User: The target is a DinB family protein from Terrabacteria group bacterium ANGP1.

Target sequence: MGRMAQEQHWDGGRSTKGAGGRMDARTFVTYMLGVSHDRLREAVDGVSETDARRVLAGRLTPIIWQVGHLALVDGIYVRRAGGDSPVPARYAELFKQGSGGEQDYPPLPEVWNVFGTTHRALIDRAGGADYQAAVDAPSYKTVGEMLMYSSYHRGYHIGKIMTLRSLLGKAVVR

Starting minibinder: MLTKKEFKAFFSKFINHFLQGGKEIIDELEKQAENEPIPEIKKVLKDAADDLKKQFKEKFFPDEDQ

This is the structural model for those sequences.
Amino acid sequence: MGRMAQEQHWDGGRSTKGAGGRMDARTFVTYMLGVSHDRLREAVDGVSETDARRVLAGRLTPIIWQVGHLALVDGIYVRRAGGDSPVPARYAELFKQGSGGEQDYPPLPEVWNVFGTTHRALIDRAGGADYQAAVDAPSYKTVGEMLMYSSYHRGYHIGKIMTLRSLLGKAVVR
Amino acid sequence: MLTKKEFKAFFSKFINHFLQGGKEIIDELEKQAENEPIPEIKKVLKDAADDLKKQFKEKFFPDEDQ
């Protein structure tokens, strides 16, 4: 028997190690997508529509932008992993890198729903995609590496949301 | 296939990205404070940034002085 997965052991250190101590790459990716989803849900739980839209300190990109941006970028990951992105076309301009500020954002529940739908599509790709397929990108070279990176990208924006939320508790300067 | 060591390394990368996200908000807040012309607003921004740095240090680096 054996744990596979010479091709799933993409970080080097590949070994024929015995039972125990190994986790399949698909299992790990799926686990981290679940963890990061739950942390994002916790980060936005209880944030009002008004607070989610605030541009704190005059320039800080608002919480709703962070969630929409995660949905937009996760949709790119779905497509690169061989799926169809469910992200509405208008998200590309509203939530692209470099946008932000005060905008006519969709309601927060809609943005959350788009993220959730896209998350479920990404979970499907985590289970079904060819992890060895090539991806032409600076940060990763295979679908498997990209899917690993997706949870890091979520972590980055969750960190921003949590810090913005803490700032909201400090008598917001707007 | 991932060993326990590799799992911990990848999980640590997730945590590091989370910390970087928080740090970037604090850095931007400090930058905005430097450019803020209204003294009362400038003080609120600087105080908020200092407090967030304190929380950040206490939560993630309790044994480090910087």

Advisor: All structures and binding effects here are predictions from computer-modelled interfaces, not measurements.

User: What does Phe14→Leu + Gln55→Ala do to the binder?

Advisor: Predicted binding is much weaker. Phe14, in the binder's first helix, lies against target Met32, Ser36, Ser151 and Gly155, while Gln55, in the second, hydrogen-bonds to target Ser166. The variant has no reliable pose. Losing the ring or the bond could matter, but neither edit is isolated.

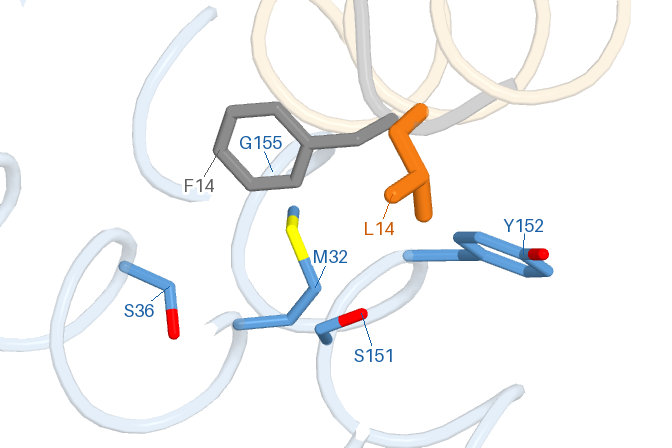
Phe14→Leu overlaid on the parent pose near target Met32, Ser151 and Gly155, with the old side chain gray, the new one orange and target residues blue. Each close-up shows one of several predicted models, with close polar atoms joined by dashes; a bond that most other predictions lack is treated as absent in the text.

User: And Gly21→Asp?

Advisor: This gives far weaker predicted binding, with no dependable pose. Binder Gly21 grazes target Tyr156, Gly159 and Lys160. The helices probably approach too closely here to admit a side chain.

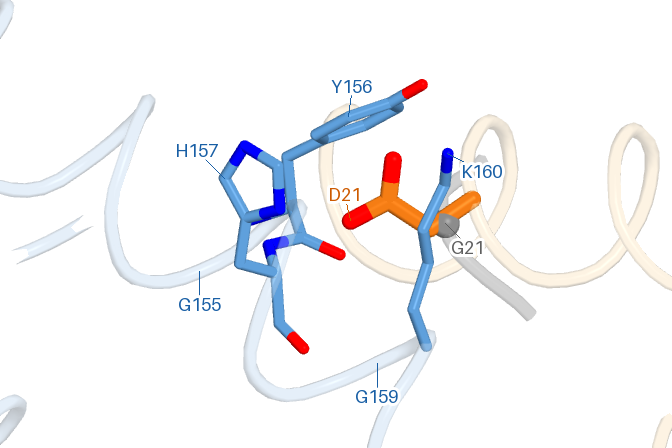
Gly21→Asp overlaid on the parent pose near target Tyr156, Gly159 and Lys160.

User: What about Asp51→Asn?

Advisor: Predicted binding is about the same. Binder Asp51 forms a salt bridge with target Lys170, which neutral asparagine only brushes, so that charge pair seems dispensable. Edits that bring no gain are dropped, and the starting design remains the parent sequence.

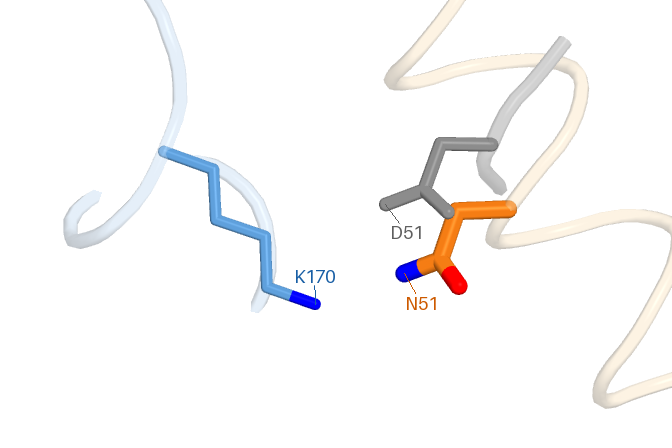
Asp51→Asn beside target Lys170.

User: How does His17→Asp fare?

Advisor: It leaves predicted binding essentially unchanged. Aspartate rests against target Tyr152 and Tyr156 just as histidine does, suggesting that no ring is needed here.

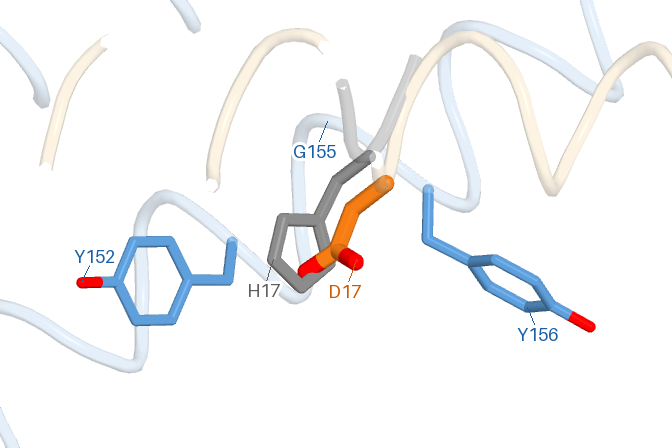
His17→Asp beside target Tyr152 and Tyr156.

User: Next is Gly21→Phe + Gly22→Thr.

Advisor: The pair makes predicted binding much weaker. Both binder glycines skim target Gly159 and Lys160, and the variant cannot be placed reliably. Crowding would fit the Asp21 result too, though the share due to Thr22 is unknown.

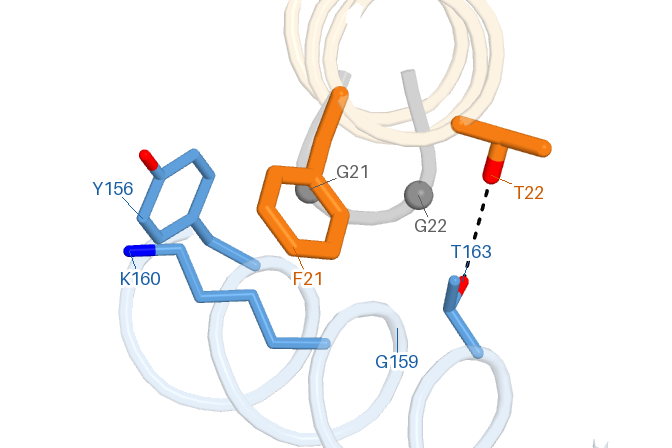
Gly21→Phe + Gly22→Thr near target Tyr156, Gly159, Lys160 and Thr163.

User: What happens with Glu6→Ser?

Advisor: There is no real change in predicted binding. Neither side chain, early in the binder's first helix, makes lasting contact with the target.

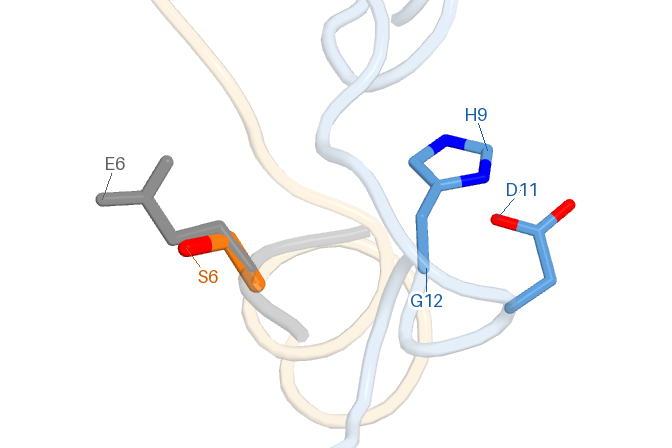
Glu6→Ser near target His9, Asp11 and Gly12.

User: And Phe14→His?

Advisor: Predicted binding is weaker. Histidine keeps contact with target Met32 and Ser151, loses Ser36 and Gly155, and hydrogen-bonds to Ser151 and the Tyr152 backbone. Binder His17 and Gln32 gain hydrogen bonds too. These additions apparently cannot replace the fit of a larger, nonpolar ring.

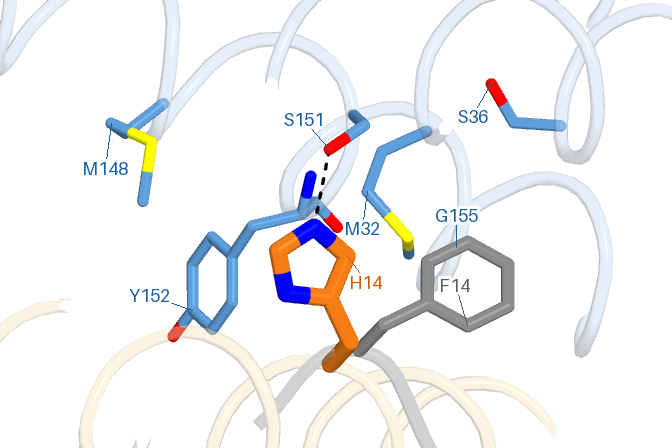
Phe14→His among target Met32, Ser151, Tyr152 and Gly155.

User: What about Leu2→Asn + Ala48→Tyr?

Advisor: Binding is predicted to be far weaker, and the pose becomes uncertain. Leu2, in the binder's opening loop, touches target Phe28 and shares a backbone hydrogen bond with Met23. Binder Ala48, in the second helix, just reaches target Leu167 and Lys170. Lost hydrophobic contact, a crowding tyrosine or both could be responsible.

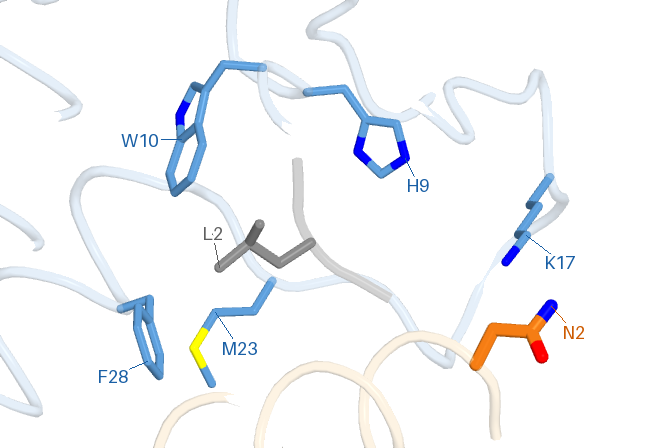
Leu2→Asn overlaid on the parent pose near target Met23 and Phe28.

User: How about Phe11→Ile + Glu24→Tyr?

Advisor: Predicted binding holds roughly steady. Binder Ile11 loses phenylalanine's contact with target Met32. Tyr24 leans on target Lys160, giving up glutamate's salt bridge to it and hydrogen bond to Tyr156. Those interactions look replaceable, although the edits could offset each other.

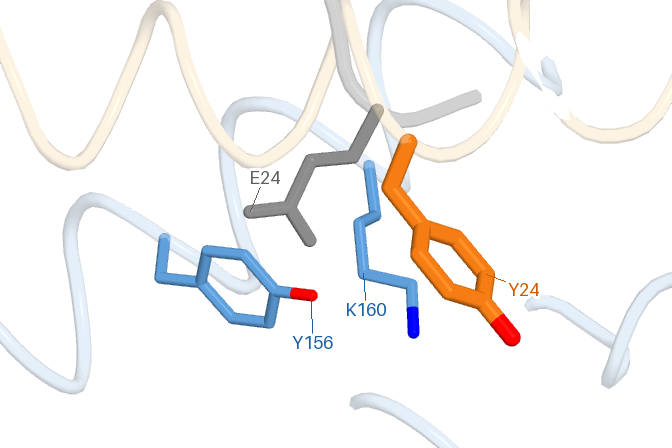
Glu24→Tyr beside target Tyr156 and Lys160.

User: What does His17→Leu do?

Advisor: It makes predicted binding weaker. Histidine sits against target Tyr152 and Tyr156, whereas the leucine variant finds no convincing pose. Since aspartate is tolerated, this site may prefer a polar side chain.

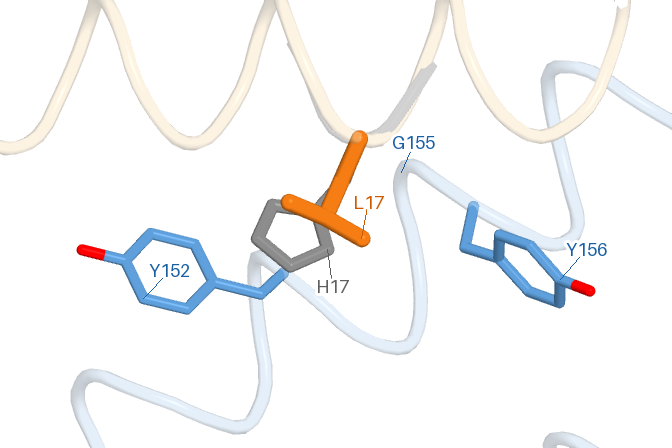
His17→Leu near target Tyr152 and Tyr156.

User: And Leu29→Val?

Advisor: Little changes in predicted binding. Valine still reaches target Leu167, so a smaller hydrophobic group seems sufficient. Elsewhere, binder Thr3 and Lys4 pick up contacts with target Arg22 and Trp10.

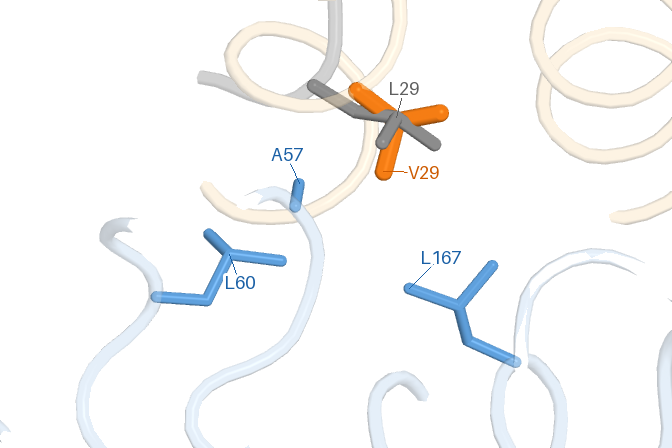
Leu29→Val near target Leu60 and Leu167.

User: Next is Phe18→Asp.

Advisor: Weaker binding is predicted. Binder Phe18 covers target Ile158, Gly159 and Met162. Aspartate leaves that patch, touching target Met1 and forming a salt bridge with Arg39. This and new contacts near the target's N-terminus probably do not repay the lost hydrophobic cover.

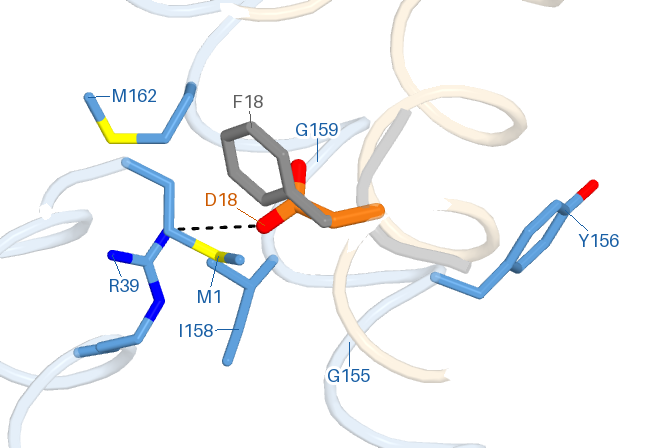
Phe18→Asp near target Arg39, Ile158, Gly159 and Met162.

User: What about Glu28→Asp?

Advisor: Predicted binding comes out weaker, with no trustworthy pose. Binder Glu28 lies along target Leu60. Aspartate has the same charge but one less methylene, so reach may matter, as may its lower helix propensity.

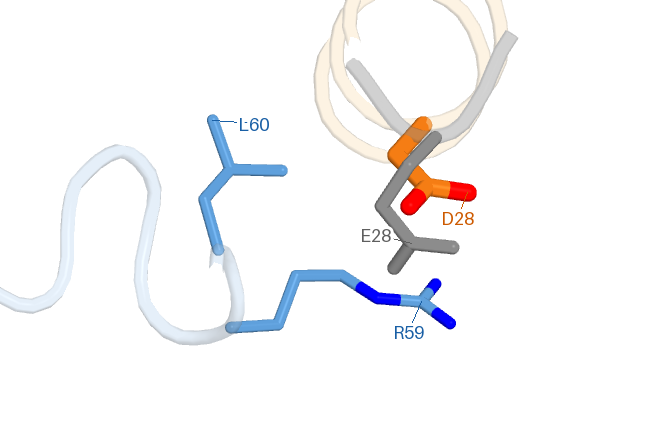
Glu28→Asp near target Arg59 and Leu60.

User: And Gln55→Thr?

Advisor: The variant is level with the parent sequence in predicted binding. Threonine loses the hydrogen bond to target Ser166 and only grazes it. That bond seems optional, which points toward Leu14 as the likelier problem in the first variant.

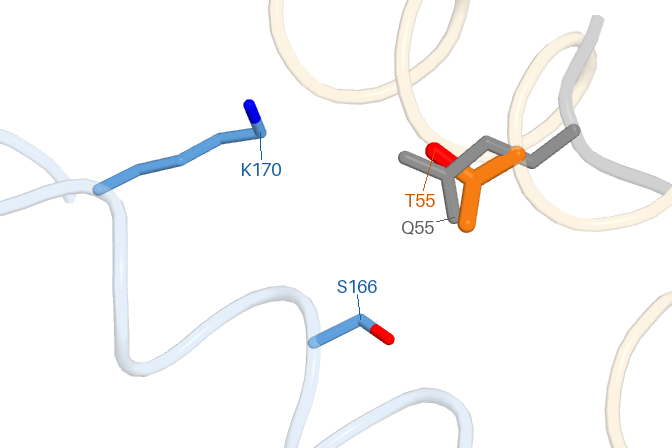
Gln55→Thr near target Ser166 and Lys170.

User: How does Phe10→Leu fare?

Advisor: Predicted binding is stronger, and this becomes the parent sequence. Leucine keeps the contacts with target Phe28 and Met148, and a backbone hydrogen bond to target Tyr152 appears. Binder Leu2, Lys4 and Phe11 gain contacts with target Met23, Trp10 and Tyr31, respectively. Removing the rigid ring may let the first helix settle better.

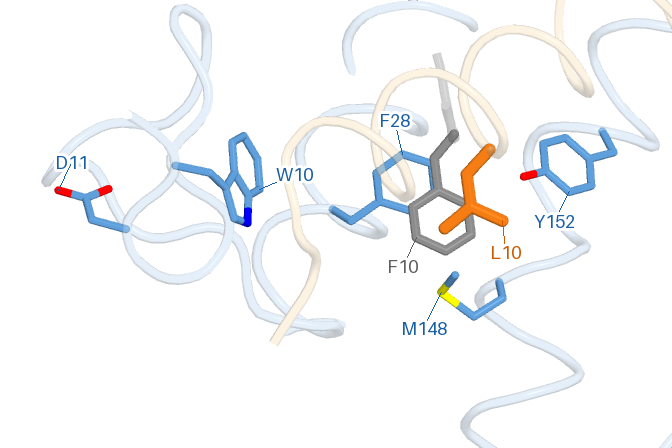
Phe10→Leu among target Phe28, Met148 and Tyr152.

User: What about Phe7→Ile?

Advisor: It makes no clear difference to predicted binding, so Phe7 stays. Phenylalanine touches target Met23, Phe28 and Tyr31, and isoleucine keeps only Phe28. The contacts just gained by binder Leu2, Lys4 and Phe11 also vanish, suggesting they are not essential.

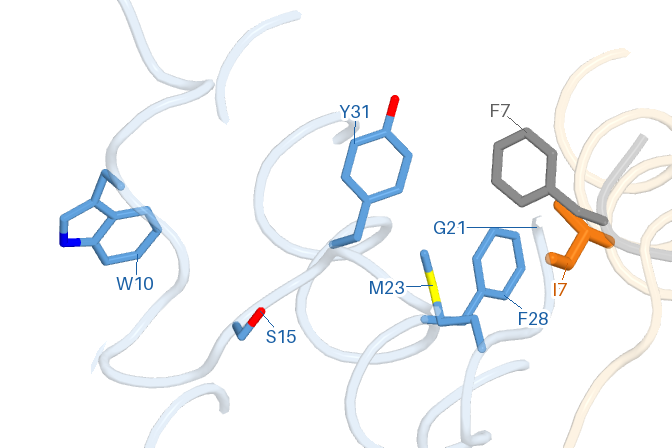
Phe7→Ile near target Met23, Phe28 and Tyr31.

User: Next is Leu10→Arg + Glu36→Asp.

Advisor: Together they give stronger predicted binding, and both join the parent sequence. Arg10 retains leucine's contacts with target Phe28, Met148 and Tyr152, plausibly helped by its long aliphatic stem. Binder residue 36, in the second helix, has no persistent target contact either way. The pose shifts: binder Ile26 and Ile38 meet target Thr163 and Val172, while Asp51 leaves Lys170 and replaces Gln55 in bonding to target Ser166. Neither edit can be credited alone.

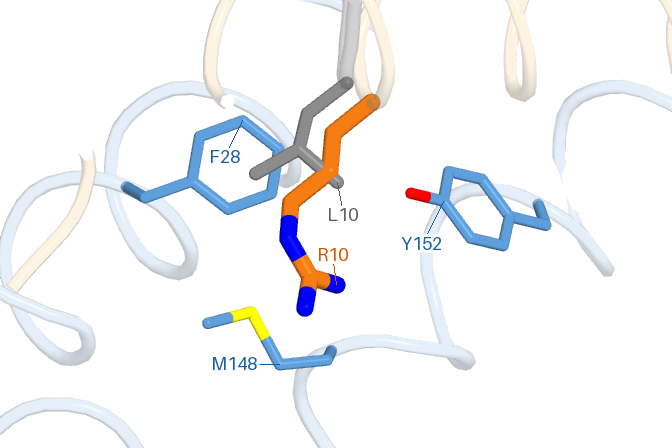
Leu10→Arg among target Phe28, Met148 and Tyr152.

User: And Lys13→Tyr?

Advisor: Predicted binding is much weaker, so Lys13 stays. Both side chains touch target Tyr152, but the pose moves. The binder loses the new Ile26, Ile38 and Asp51 interactions, while its Ile25 and Leu52 gain target Leu60 and Thr163. The local contact does not explain so large a drop.

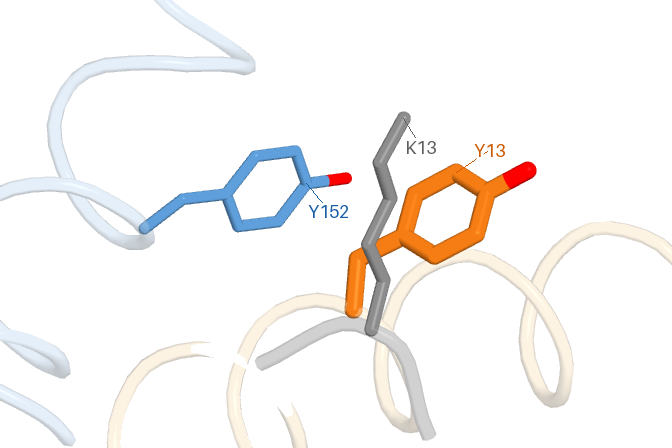
Lys13→Tyr beside target Tyr152.

User: What does Ala48→Gly do?

Advisor: It yields stronger predicted binding and is carried forward. Alanine brushes target Ser166 and Leu167, while glycine lightly meets Met162 in a shifted pose. Binder Phe18 gains target Gly155, Ile25 gains Leu60, and Gln32 hydrogen-bonds to the target's Ala57 backbone. Binder Phe7 loses target Trp10 and Tyr31, and Arg10 loses its bond to Tyr152. Removing the methyl group may allow the second helix to reseat.

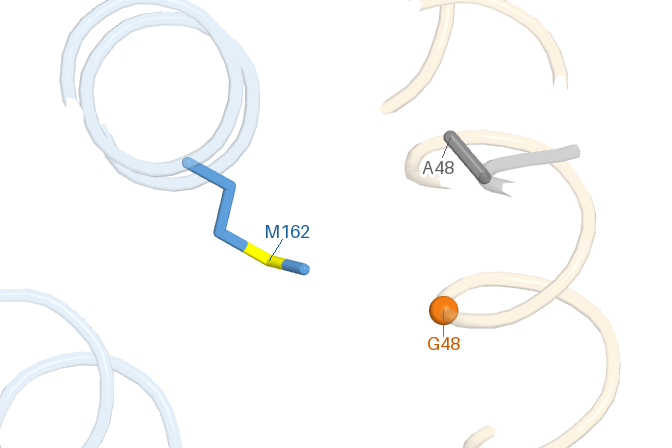
Ala48→Gly near target Met162, with the old binder overlaid on the new pose.

User: Which design is best overall?

Advisor: The one carrying Phe10→Arg + Glu36→Asp + Ala48→Gly. Its predicted binding is far stronger than the starting design's, and its interface is modelled with confidence.

Final sequence: MLTKKEFKARFSKFINHFLQGGKEIIDELEKQAENDPIPEIKKVLKDGADDLKKQFKEKFFPDEDQ

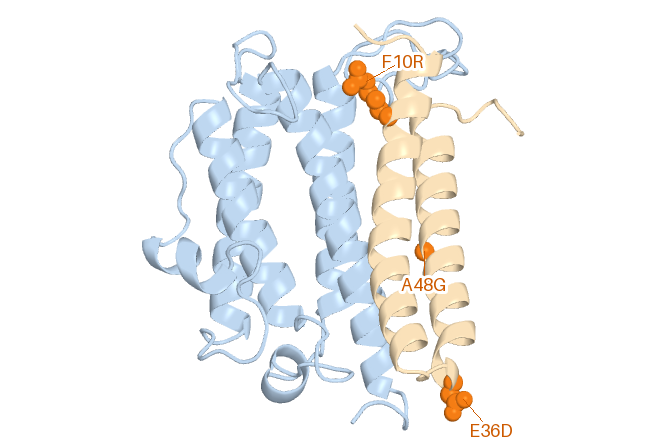
The final complex, with the target pale blue, the binder pale orange and side chains that differ from the start as orange spheres.

User: What does this target want from a binder?

Advisor: The predictions favor a first helix with large nonpolar rings at binder positions 14 and 18, covering target Met32, Ser151 and Gly155, and Ile158, Gly159 and Met162. They favor glycine at 21, a polar residue at 17, lysine over tyrosine at 13, and glutamate over aspartate at 28, beside target Arg59 and Leu60. At binder position 10, against target Phe28 and Met148, leucine beats phenylalanine, and arginine does better still when paired with Asp36. Binder Ile25 and Leu29 add hydrophobic contact with target Leu60, Leu164 and Leu167, though Ile25 is untested and valine serves at 29.

In the second helix, glycine is favored at 48. In the final pose, binder Asp51 and Gln55 meet target Arg39, and Phe56 and Phe60 meet target Tyr31, but no variant tests those contacts. The predictions argue against adding bulk at 21 or trading the rings at 14 and 18 for polar groups, even when new hydrogen bonds or salt bridges result.